User: This site on the Bacillus subtilis RQC P-site tRNA stabilizing factor mixes acidic and basic side chains with exposed backbone and a few leucines. How can an antibody repay the cost of stripping water from such a polar surface?

The target is: MRLDKFLKVSRLIKRRTLAKEVADQGRISINGNQAKASSDVKPGDELTVRFGQKLVTVQVNELKDTTKKEEAANMYTILKEEKLGE

The starting Fv is: VH: EVQLVQSGAEVKKPGASVKVSCKASGYTLQNQYIHWVRQAPGQGLEWIGGILYYRGDTIYRRKFQGRVTMTADTSTSTVYMELSSLRSEDTAVYYCARFFFNILVYWGQGTLVTVSS VL: DVQVTQSPSSLSASVGDRVTITCRSSQSGPAEELRRSLSWYLHKPGKAPQLLIYEATIRLSGVPDRFSGSGSGTDFTLTISSLQPEDFATYYCMQALNLRATFGQGTKVEIK

In silico complex, binder last:
């Protein structure tokens, strides 16, 4: 699944245009490597997203193309939240 | 919060090897790069290389290729940097740091390695 | 290999002075990608380096607002608008692309 689609469908970033912008600005890594909006996301991947100076790391669960809020929340597990420079 | 605690100072003879440890405390279960940087007396900062913590993928500065080995022990949250065939020019303070989004943050306290006869 | 050149290599200034340090990279590429790859560090003897500025212009939380970064492409500047006694240090720019980091040679700032 494309990274930008995953971010939208999982509701980790609600708007796909914002998800694409954040990814293309180098603010998302997959398994420690800088990702792009077009990067492939697989179950078990570790994603880290930078929101300003806040970092959120998630593990990808099973992938579903869904519009249901409950199913979207089950697409990942939050592993860590941290603030850059603390 | 992440803290990186490095092993103590070492004195080595030319031709020996040194293995410096860098232990993460707090939380480092993410798959992230740990980079190593050194500073020789009177010199600037010099990047040596990095290791992807969980996967063990490495990237080395060309200058150190063949003499440096980086490893990780995920059971102890520790990264190691081993430098072989030591010379007096390798006398330096060695730092580990988290590499993330093109920056180096959460630096270890540094480890002095002295190479002398 | 990427070359990163800082200027000056050292300077002396008084408290309250404006200090400007420049950094030039040999790396080519899209200007915004190059800007996002550039960071500034402060290093004092006996202490680990400290991140000041990332993405060329963004101050890390807790860094005083007298520090500012500017520039794009291959030319970047760190400015200290009003030098304080605690700003005695060596300053480094660093460019990081494709997991590889390159430091400038450093600029030693001495307080008169």
């Amino acid at each position: 699944m494309r990274l930008d689609k995953f971010l939208k469908v999982s509701r980790l970033i609600k708007r796909r245009t914002l998800a694409k912008e954040v990814a293309d600005q180098g603010r998302i890594s997959i398994n420690g490597n800088q990702a792009k909006a077009s990067s492939d996301v697989k179950p078990g991947d570790e994603l880290t997203v930078r929101f300003g100076q806040k970092l959120v790391t998630v593990q990808v669960n099973e992938l579903k193309d869904t519009t249901k809020k409950e199913e979207a929340a089950n697409m990942y597990t939050i592993l860590k939240e941290e603030k850059l420079g603390e | 919060e992440v803290q990186l605690v490095q092993s103590g100072a070492e004195v080595k003879k030319p031709g020996a090897s040194v293995k410096v440890s860098c232990k993460a405390s707090g939380y480092t279960l993410q798959n992230q790069y740990i980079h190593w940087v050194r500073q020789a007396p009177g010199q600037g900062l010099e990047w040596i290389g990095g290791i992807l913590y969980y996967r063990g993928d490495t990237i080395y500065r060309r200058k150190f290729q063949g003499r440096v080995t980086m490893t990780a022990d995920t059971s102890t949250s520790t990264v190691y940097m081993e430098l072989s065939s030591l010379r007096s020019e390798d006398t330096a303070v060695y730092y580990c740091a988290r590499f993330f989004f093109n920056i180096l943050v959460y630096w270890g306290q540094g480890t002095l390695v002295t190479v002398s006869s | 290999d990427v070359q990163v050149t800082q200027s000056p290599s050292s300077l002396s200034a008084s408290v309250g002075d404006r200090v400007t340090i420049t950094c030039r990279s040999s790396q080519s590429g899209p200007a915004e990608e190059l800007r996002r790859s550039l960071s500034w560090y402060l290093h004092k003897p006996g202490k680990a380096p400290q991140l000041l500025i990332y993405e060329a212009t963004i101050r890390l939380s807790g860094v005083p607002d007298r520090f500012s970064g500017s520039g794009s492409g291959t030319d970047f500047t760190l400015t200290i608008s009003s030098l304080q006694p605690e700003d005695f240090a060596t300053y480094y720019c660093m460019q990081a692309l494709n997991l590889r980091a390159t430091f400038g040679q450093g600029t030693k700032v001495e307080i008169k």

Advisor: In general, by replacing lost hydrogen bonds, pairing charges and covering nonpolar patches. Every structure and binding effect here comes from a computational model's assessment of the interface, not from measurement. Numbering runs sequentially along each chain rather than by an antibody scheme. Each design is compared with the reference, the best so far, initially your starting Fv.

User: What do heavy-chain V105F and light-chain R36T do together?

Advisor: The design ranks lower. In the reference, heavy-chain Val105 rests against target Leu84, and light-chain Arg36 hydrogen-bonds to the backbone of target Gln25. Phenylalanine may crowd and threonine may fall short, but the complex is too uncertain to tell.

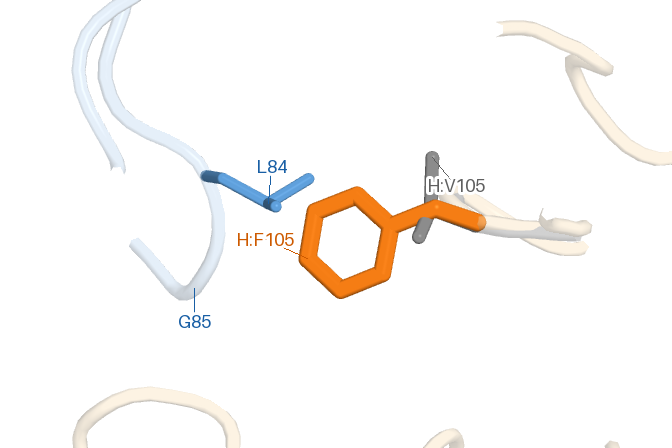
Heavy-chain V105F near target Leu84 and Gly85, with the old side chain gray, the new one orange and target residues blue. Dashes in these pictures mark polar contacts in a single prediction; the description keeps to bonds found in a majority of the models.

User: And heavy-chain N31F?

Advisor: Predicted binding is about the same. Asparagine's backbone-mediated hydrogen bonds with target Gly32 and Glu46 disappear, while phenylalanine lies against target Asn31 and Glu46. New bonds from heavy-chain Tyr27 to target Lys80 and heavy-chain Gln30 to target Glu46 may compensate.

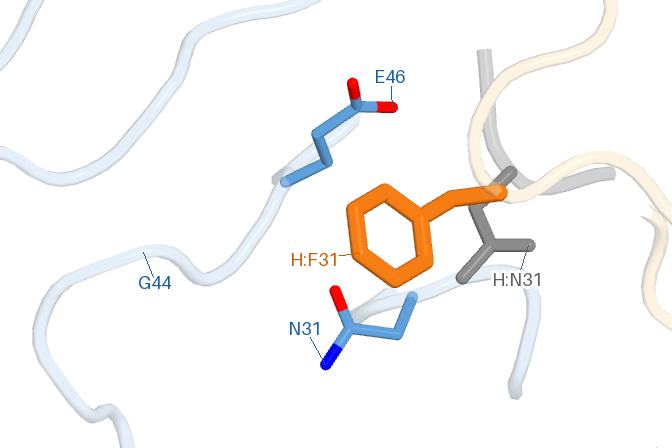
Heavy-chain N31F beside target Asn31 and Glu46.

User: What about heavy-chain Y27E, Y33T and F101L?

Advisor: The calculation strongly disfavors them and yields no reliable pose. In the reference, heavy-chain Tyr27 meets target Lys80, Tyr33 meets target Gly32 and Asn33, and Phe101 nestles among target Gly26, Arg27, Ile28, Thr48, Arg50 and Leu55. Losing these rings probably costs packing, though no single mutation can be blamed.

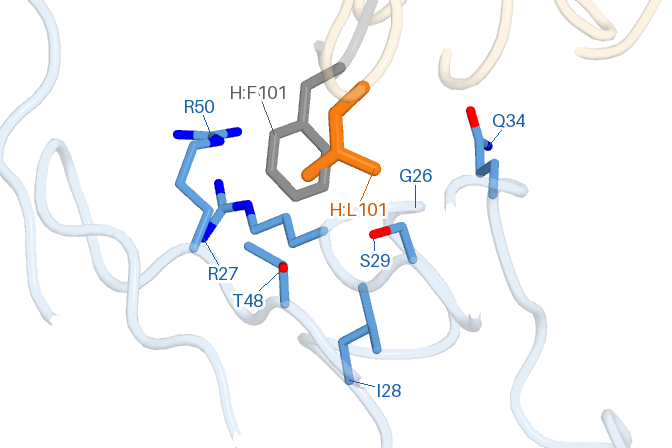
Heavy-chain F101L among target Arg27, Ile28, Thr48 and Arg50.

User: How does heavy-chain N31Y fare?

Advisor: It ranks level with the reference. Like phenylalanine, tyrosine trades hydrogen bonds for packing against target Asn31 and Glu46. Heavy-chain Gln30 gains a bond to target Glu46, but heavy-chain Arg98 loses its salt bridge to target Glu82.

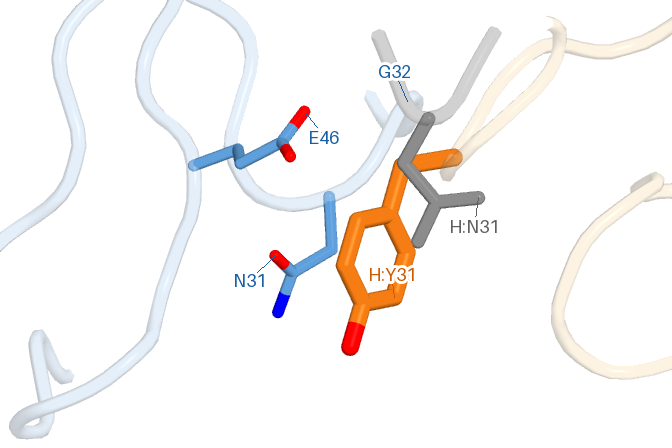
Heavy-chain N31Y with target Asn31, Gly32 and Glu46.

User: And heavy-chain F101Y?

Advisor: It is predicted to bind much more weakly. Only a hydroxyl is added, yet the complex can no longer be placed confidently. The snug site around target Ile28, Thr48 and Arg50 may accommodate the extra size and polarity poorly.

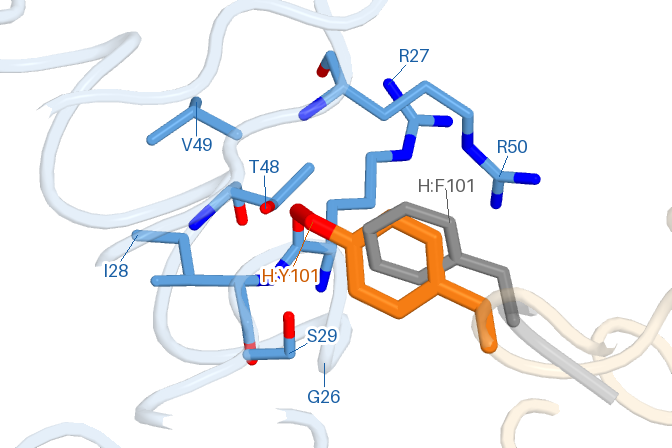
Heavy-chain F101Y among target Arg27, Ile28, Thr48 and Arg50.

User: What happens with heavy-chain Q30R and F100I plus light-chain L99N?

Advisor: This design ranks far higher and becomes the reference. Heavy-chain Gln30 only grazes target Glu46, whereas arginine packs against it and forms a salt bridge. Heavy-chain Asn31 also exchanges its backbone-mediated bonds for a different hydrogen bond to that glutamate. Heavy-chain Ile100 touches target Leu55 less than phenylalanine does, and light-chain residue 99 still just brushes target Asn33. The charge pair is a plausible cause, but it is not isolated.

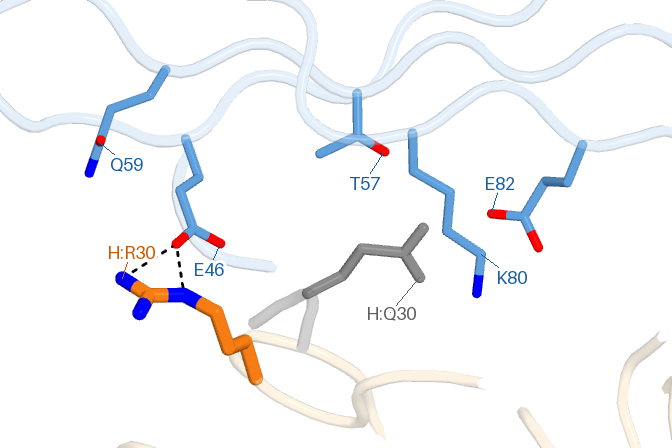
Heavy-chain Q30R near target Glu46, Thr57 and Lys80.

User: What about heavy-chain N31Y with light-chain R36K?

Advisor: The pair is predicted to weaken binding. Tyrosine keeps the packing but loses asparagine's hydrogen bond to target Glu46, while lysine preserves arginine's contacts with target Gln25. Since N31Y is neutral in the starting Fv, the contacts leave the cause unclear.

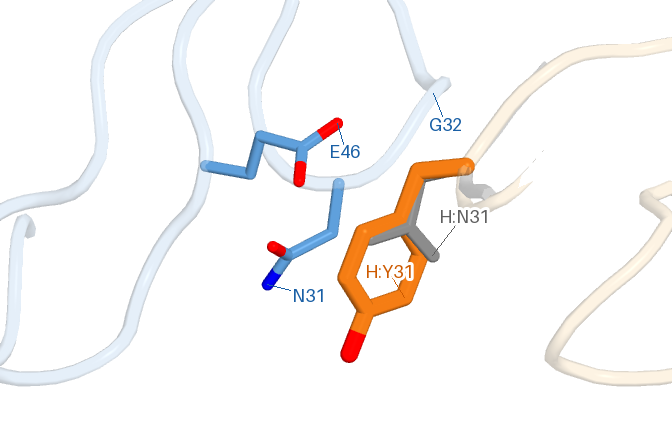
Heavy-chain N31Y beside target Asn31, Gly32 and Glu46.

User: And heavy-chain Y33W?

Advisor: It is predicted to bind more tightly and is carried forward. Tyrosine leans on target Gly32 and hydrogen-bonds to target Asn33. Tryptophan keeps a bond to that asparagine and adds one to the glycine's backbone, suggesting that the indole better suits this loop.

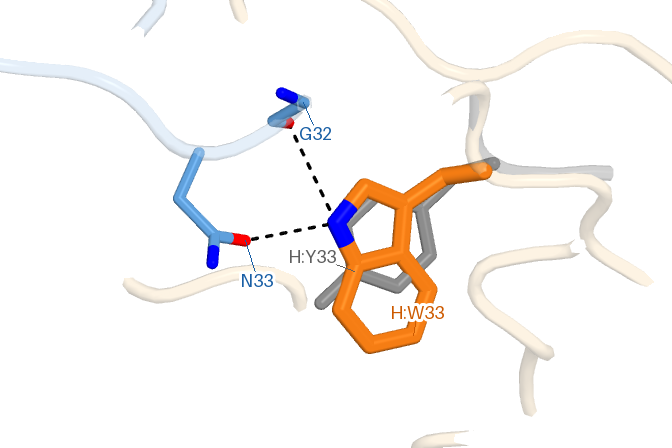
Heavy-chain Y33W with target Gly32 and Asn33.

User: How do heavy-chain F101Y and Y106T compare?

Advisor: They rank lower. Here heavy-chain Tyr101 does settle in, bonding to the backbone of target Arg27 and Thr48. However, Y106T gives up backbone bonds to target Lys83 and Glu86 and packing on Gly85, and light-chain Glu55 loses its salt bridge to target Arg27. Either mutation could be responsible.

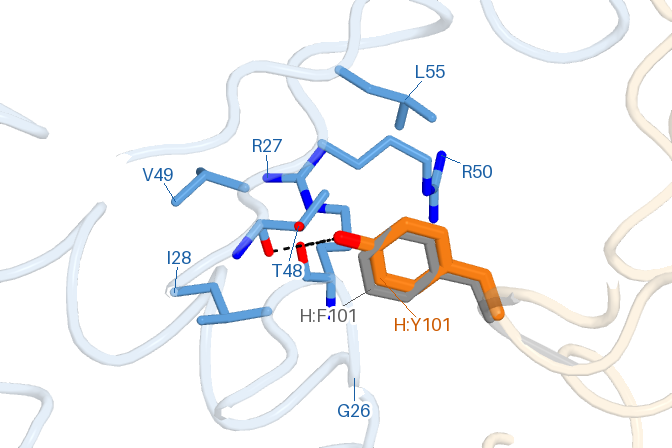
Heavy-chain F101Y amid target Arg27, Thr48, Arg50 and Leu55.

User: What of heavy-chain N31L and R98K?

Advisor: The calculation disfavors this design. Leucine touches target Asn31 and Glu46, but its side chain cannot keep the hydrogen bond to the glutamate. Lysine retains the salt bridge to target Glu82. The lost bond or altered bridge geometry might explain the drop.

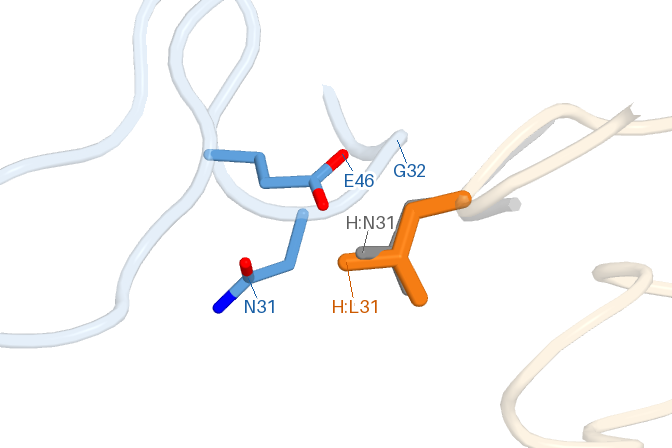
Heavy-chain N31L near target Asn31, Gly32 and Glu46.

User: And heavy-chain Y27D with N102H?

Advisor: Weaker binding is predicted. Both original residues barely reach the target, whereas aspartate forms a salt bridge with target Lys80 and histidine bonds to target Gln34. But the aspartate also approaches target Glu82, and light-chain Tyr54 and Arg59 lose contact with target Gln53. Repulsion and these losses may outweigh the gains.

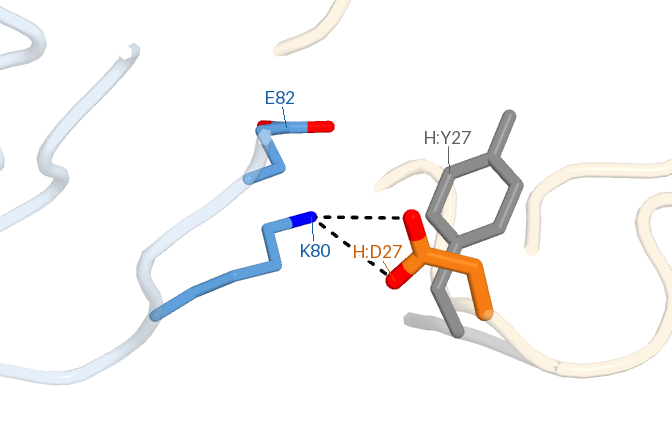
Heavy-chain Y27D near target Lys80 and Glu82.

User: What about heavy-chain I100W and V105D with light-chain Y54S?

Advisor: The design ranks far lower, with no dependable pose. All three original residues lie near target Leu84, and light-chain Tyr54 packs against it and target Gln53. Adding bulk and charge beside a leucine while removing a ring plausibly spoils this nonpolar patch.

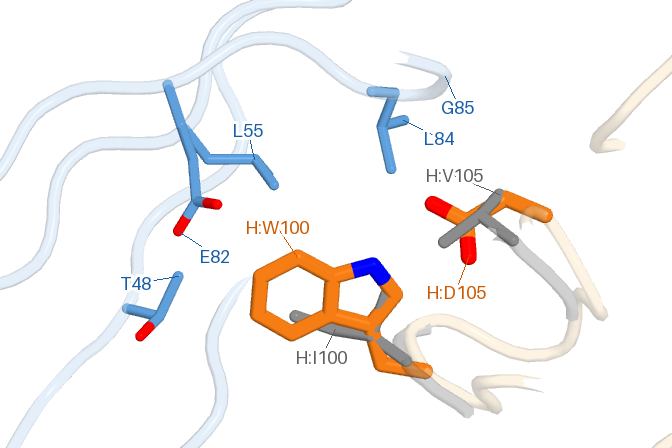
Heavy-chain I100W and V105D around target Leu55 and Leu84.

User: What does heavy-chain F99R do?

Advisor: The ranking hardly moves, so the reference stays. Phenylalanine has no consistent target contact, while arginine reaches the backbone of target Gly32. Packing around target Leu55 and Leu84 shifts, with gains and losses that may cancel.

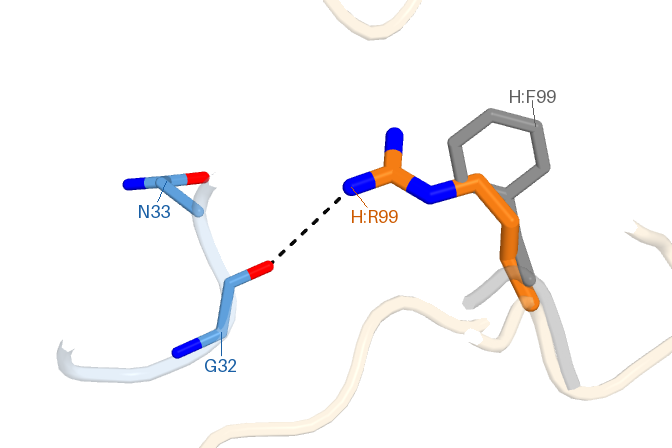
Heavy-chain F99R beside target Gly32 and Asn33.

User: And heavy-chain Q32D together with F99R?

Advisor: This pair is slightly favored by the calculation and joins the reference. Arginine again bonds to the backbone of target Gly32, and heavy-chain Arg30 gains packing on target Leu79. Since F99R alone is neutral, Q32D seems to tip the balance. Like glutamine, the aspartate only skims target Lys80, but it may add some electrostatic attraction.

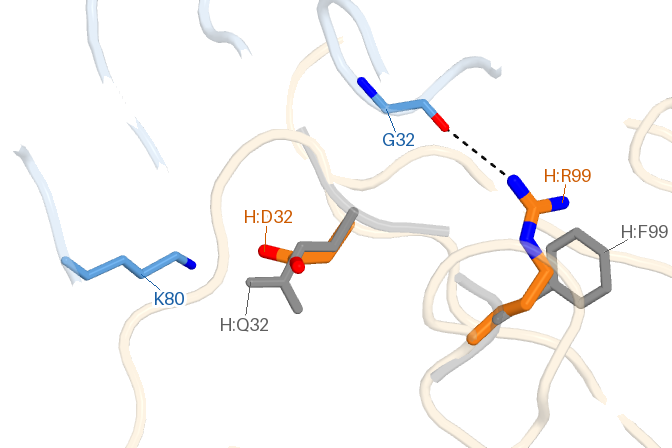
Heavy-chain Q32D and F99R with target Gly32 and Lys80.

User: How about heavy-chain Y27H?

Advisor: Predicted binding is essentially unchanged, and tyrosine stays. Either ring packs against target Lys80 and hydrogen-bonds to it, so they appear interchangeable here.

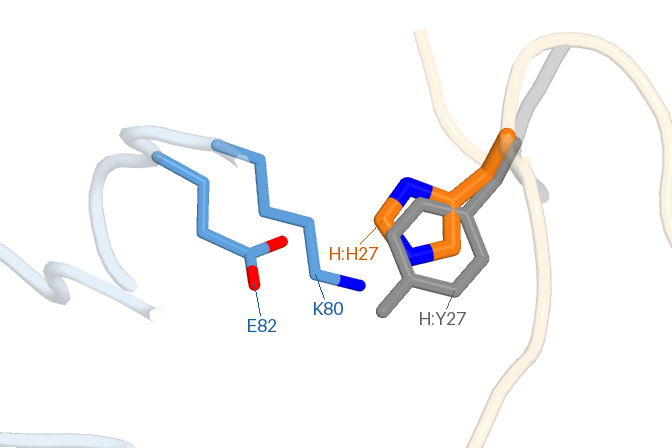
Heavy-chain Y27H near target Lys80 and Glu82.

User: What do heavy-chain R30T, N31Y and Y54R give?

Advisor: They rank about even with the reference and are not kept. At target Glu46, threonine replaces the salt bridge with a hydrogen bond, and tyrosine replaces asparagine's hydrogen bond with packing. Heavy-chain residue 54 goes from no stable contact to a glancing one. The salt bridge thus seems replaceable in this combination.

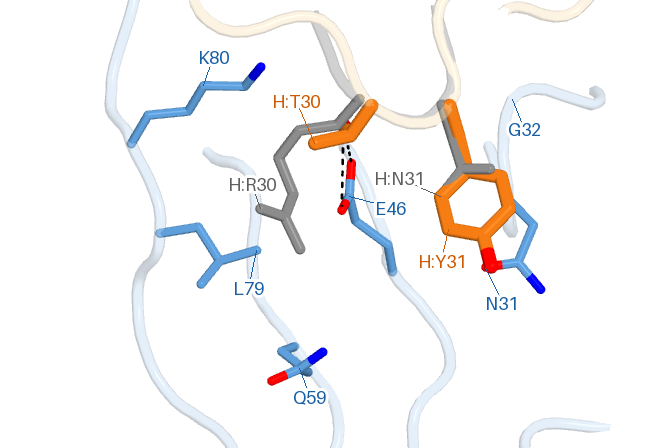
Heavy-chain R30T and N31Y near target Asn31, Glu46 and Leu79.

User: And heavy-chain R30T and N31F with light-chain G29L?

Advisor: The calculation shows no clear preference, so the reference stands. Threonine again bonds to target Glu46, and phenylalanine covers target Asn31 and Glu46. Light-chain residue 29 makes no lasting contact either way. Heavy-chain Arg99 loses its bond to target Gly32 without evident net cost.

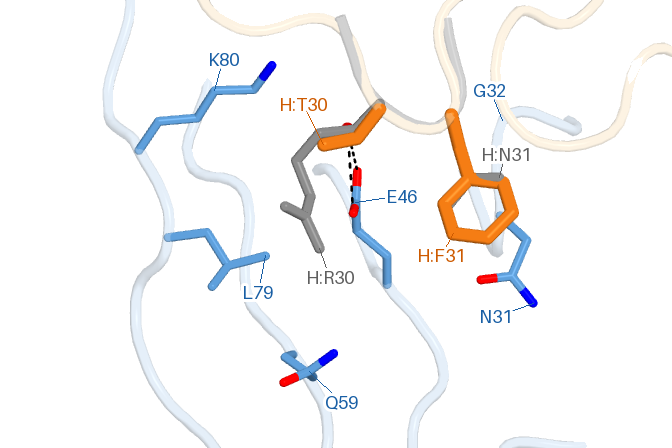
Heavy-chain R30T and N31F near target Asn31, Gly32 and Glu46.

User: Which design ranks highest overall?

Advisor: The one carrying heavy-chain Q30R, Q32D, Y33W, F99R and F100I with light-chain L99N. It is predicted to bind far more tightly than the start, with a confidently modelled interface.

Its sequence is: VH: EVQLVQSGAEVKKPGASVKVSCKASGYTLRNDWIHWVRQAPGQGLEWIGGILYYRGDTIYRRKFQGRVTMTADTSTSTVYMELSSLRSEDTAVYYCARRIFNILVYWGQGTLVTVSS VL: DVQVTQSPSSLSASVGDRVTITCRSSQSGPAEELRRSLSWYLHKPGKAPQLLIYEATIRLSGVPDRFSGSGSGTDFTLTISSLQPEDFATYYCMQALNNRATFGQGTKVEIK

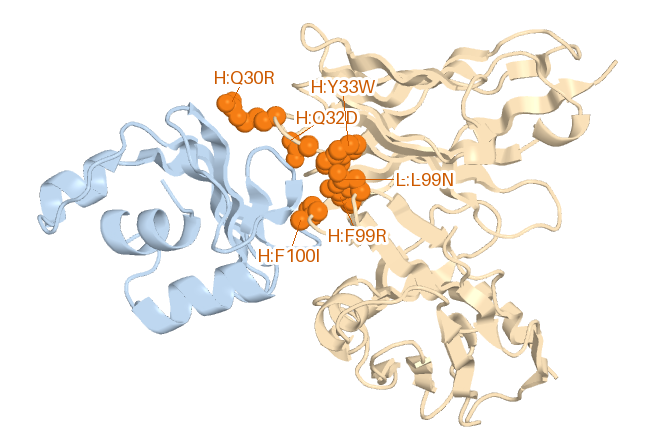
The whole final complex, with the target pale blue, the binder pale orange and side chains that differ from the start as orange spheres.

User: So what does this target want from a binder?

Advisor: The predictions favor phenylalanine at heavy-chain 101, against target Ile28, Thr48 and Arg50, and tryptophan at heavy-chain 33, bonding to the target's Gly32–Asn33 loop. Single mutations support both. Evidence from combinations suggests a hydrogen-bond donor, arginine or threonine, at heavy-chain 30 for target Glu46, and tyrosine at heavy-chain 106 along the target's C-terminal backbone. Heavy-chain Asp32 with Arg99 adds a little.

The highest-ranked design also pairs heavy-chain Arg98 with target Glu82 and light-chain Glu55 with target Arg27 and Arg50, while heavy-chain Ile100 and light-chain Tyr54 and Leu60 cover target Leu84. Heavy-chain 27 accepts tyrosine or histidine, and heavy-chain 31 usually tolerates an aromatic ring in place of asparagine.

The predictions argue against replacing heavy-chain Phe101, even with tyrosine. More tentatively, they disfavor extra bulk or charge around target Leu84, and an acid that reaches target Lys80 while also approaching target Glu82.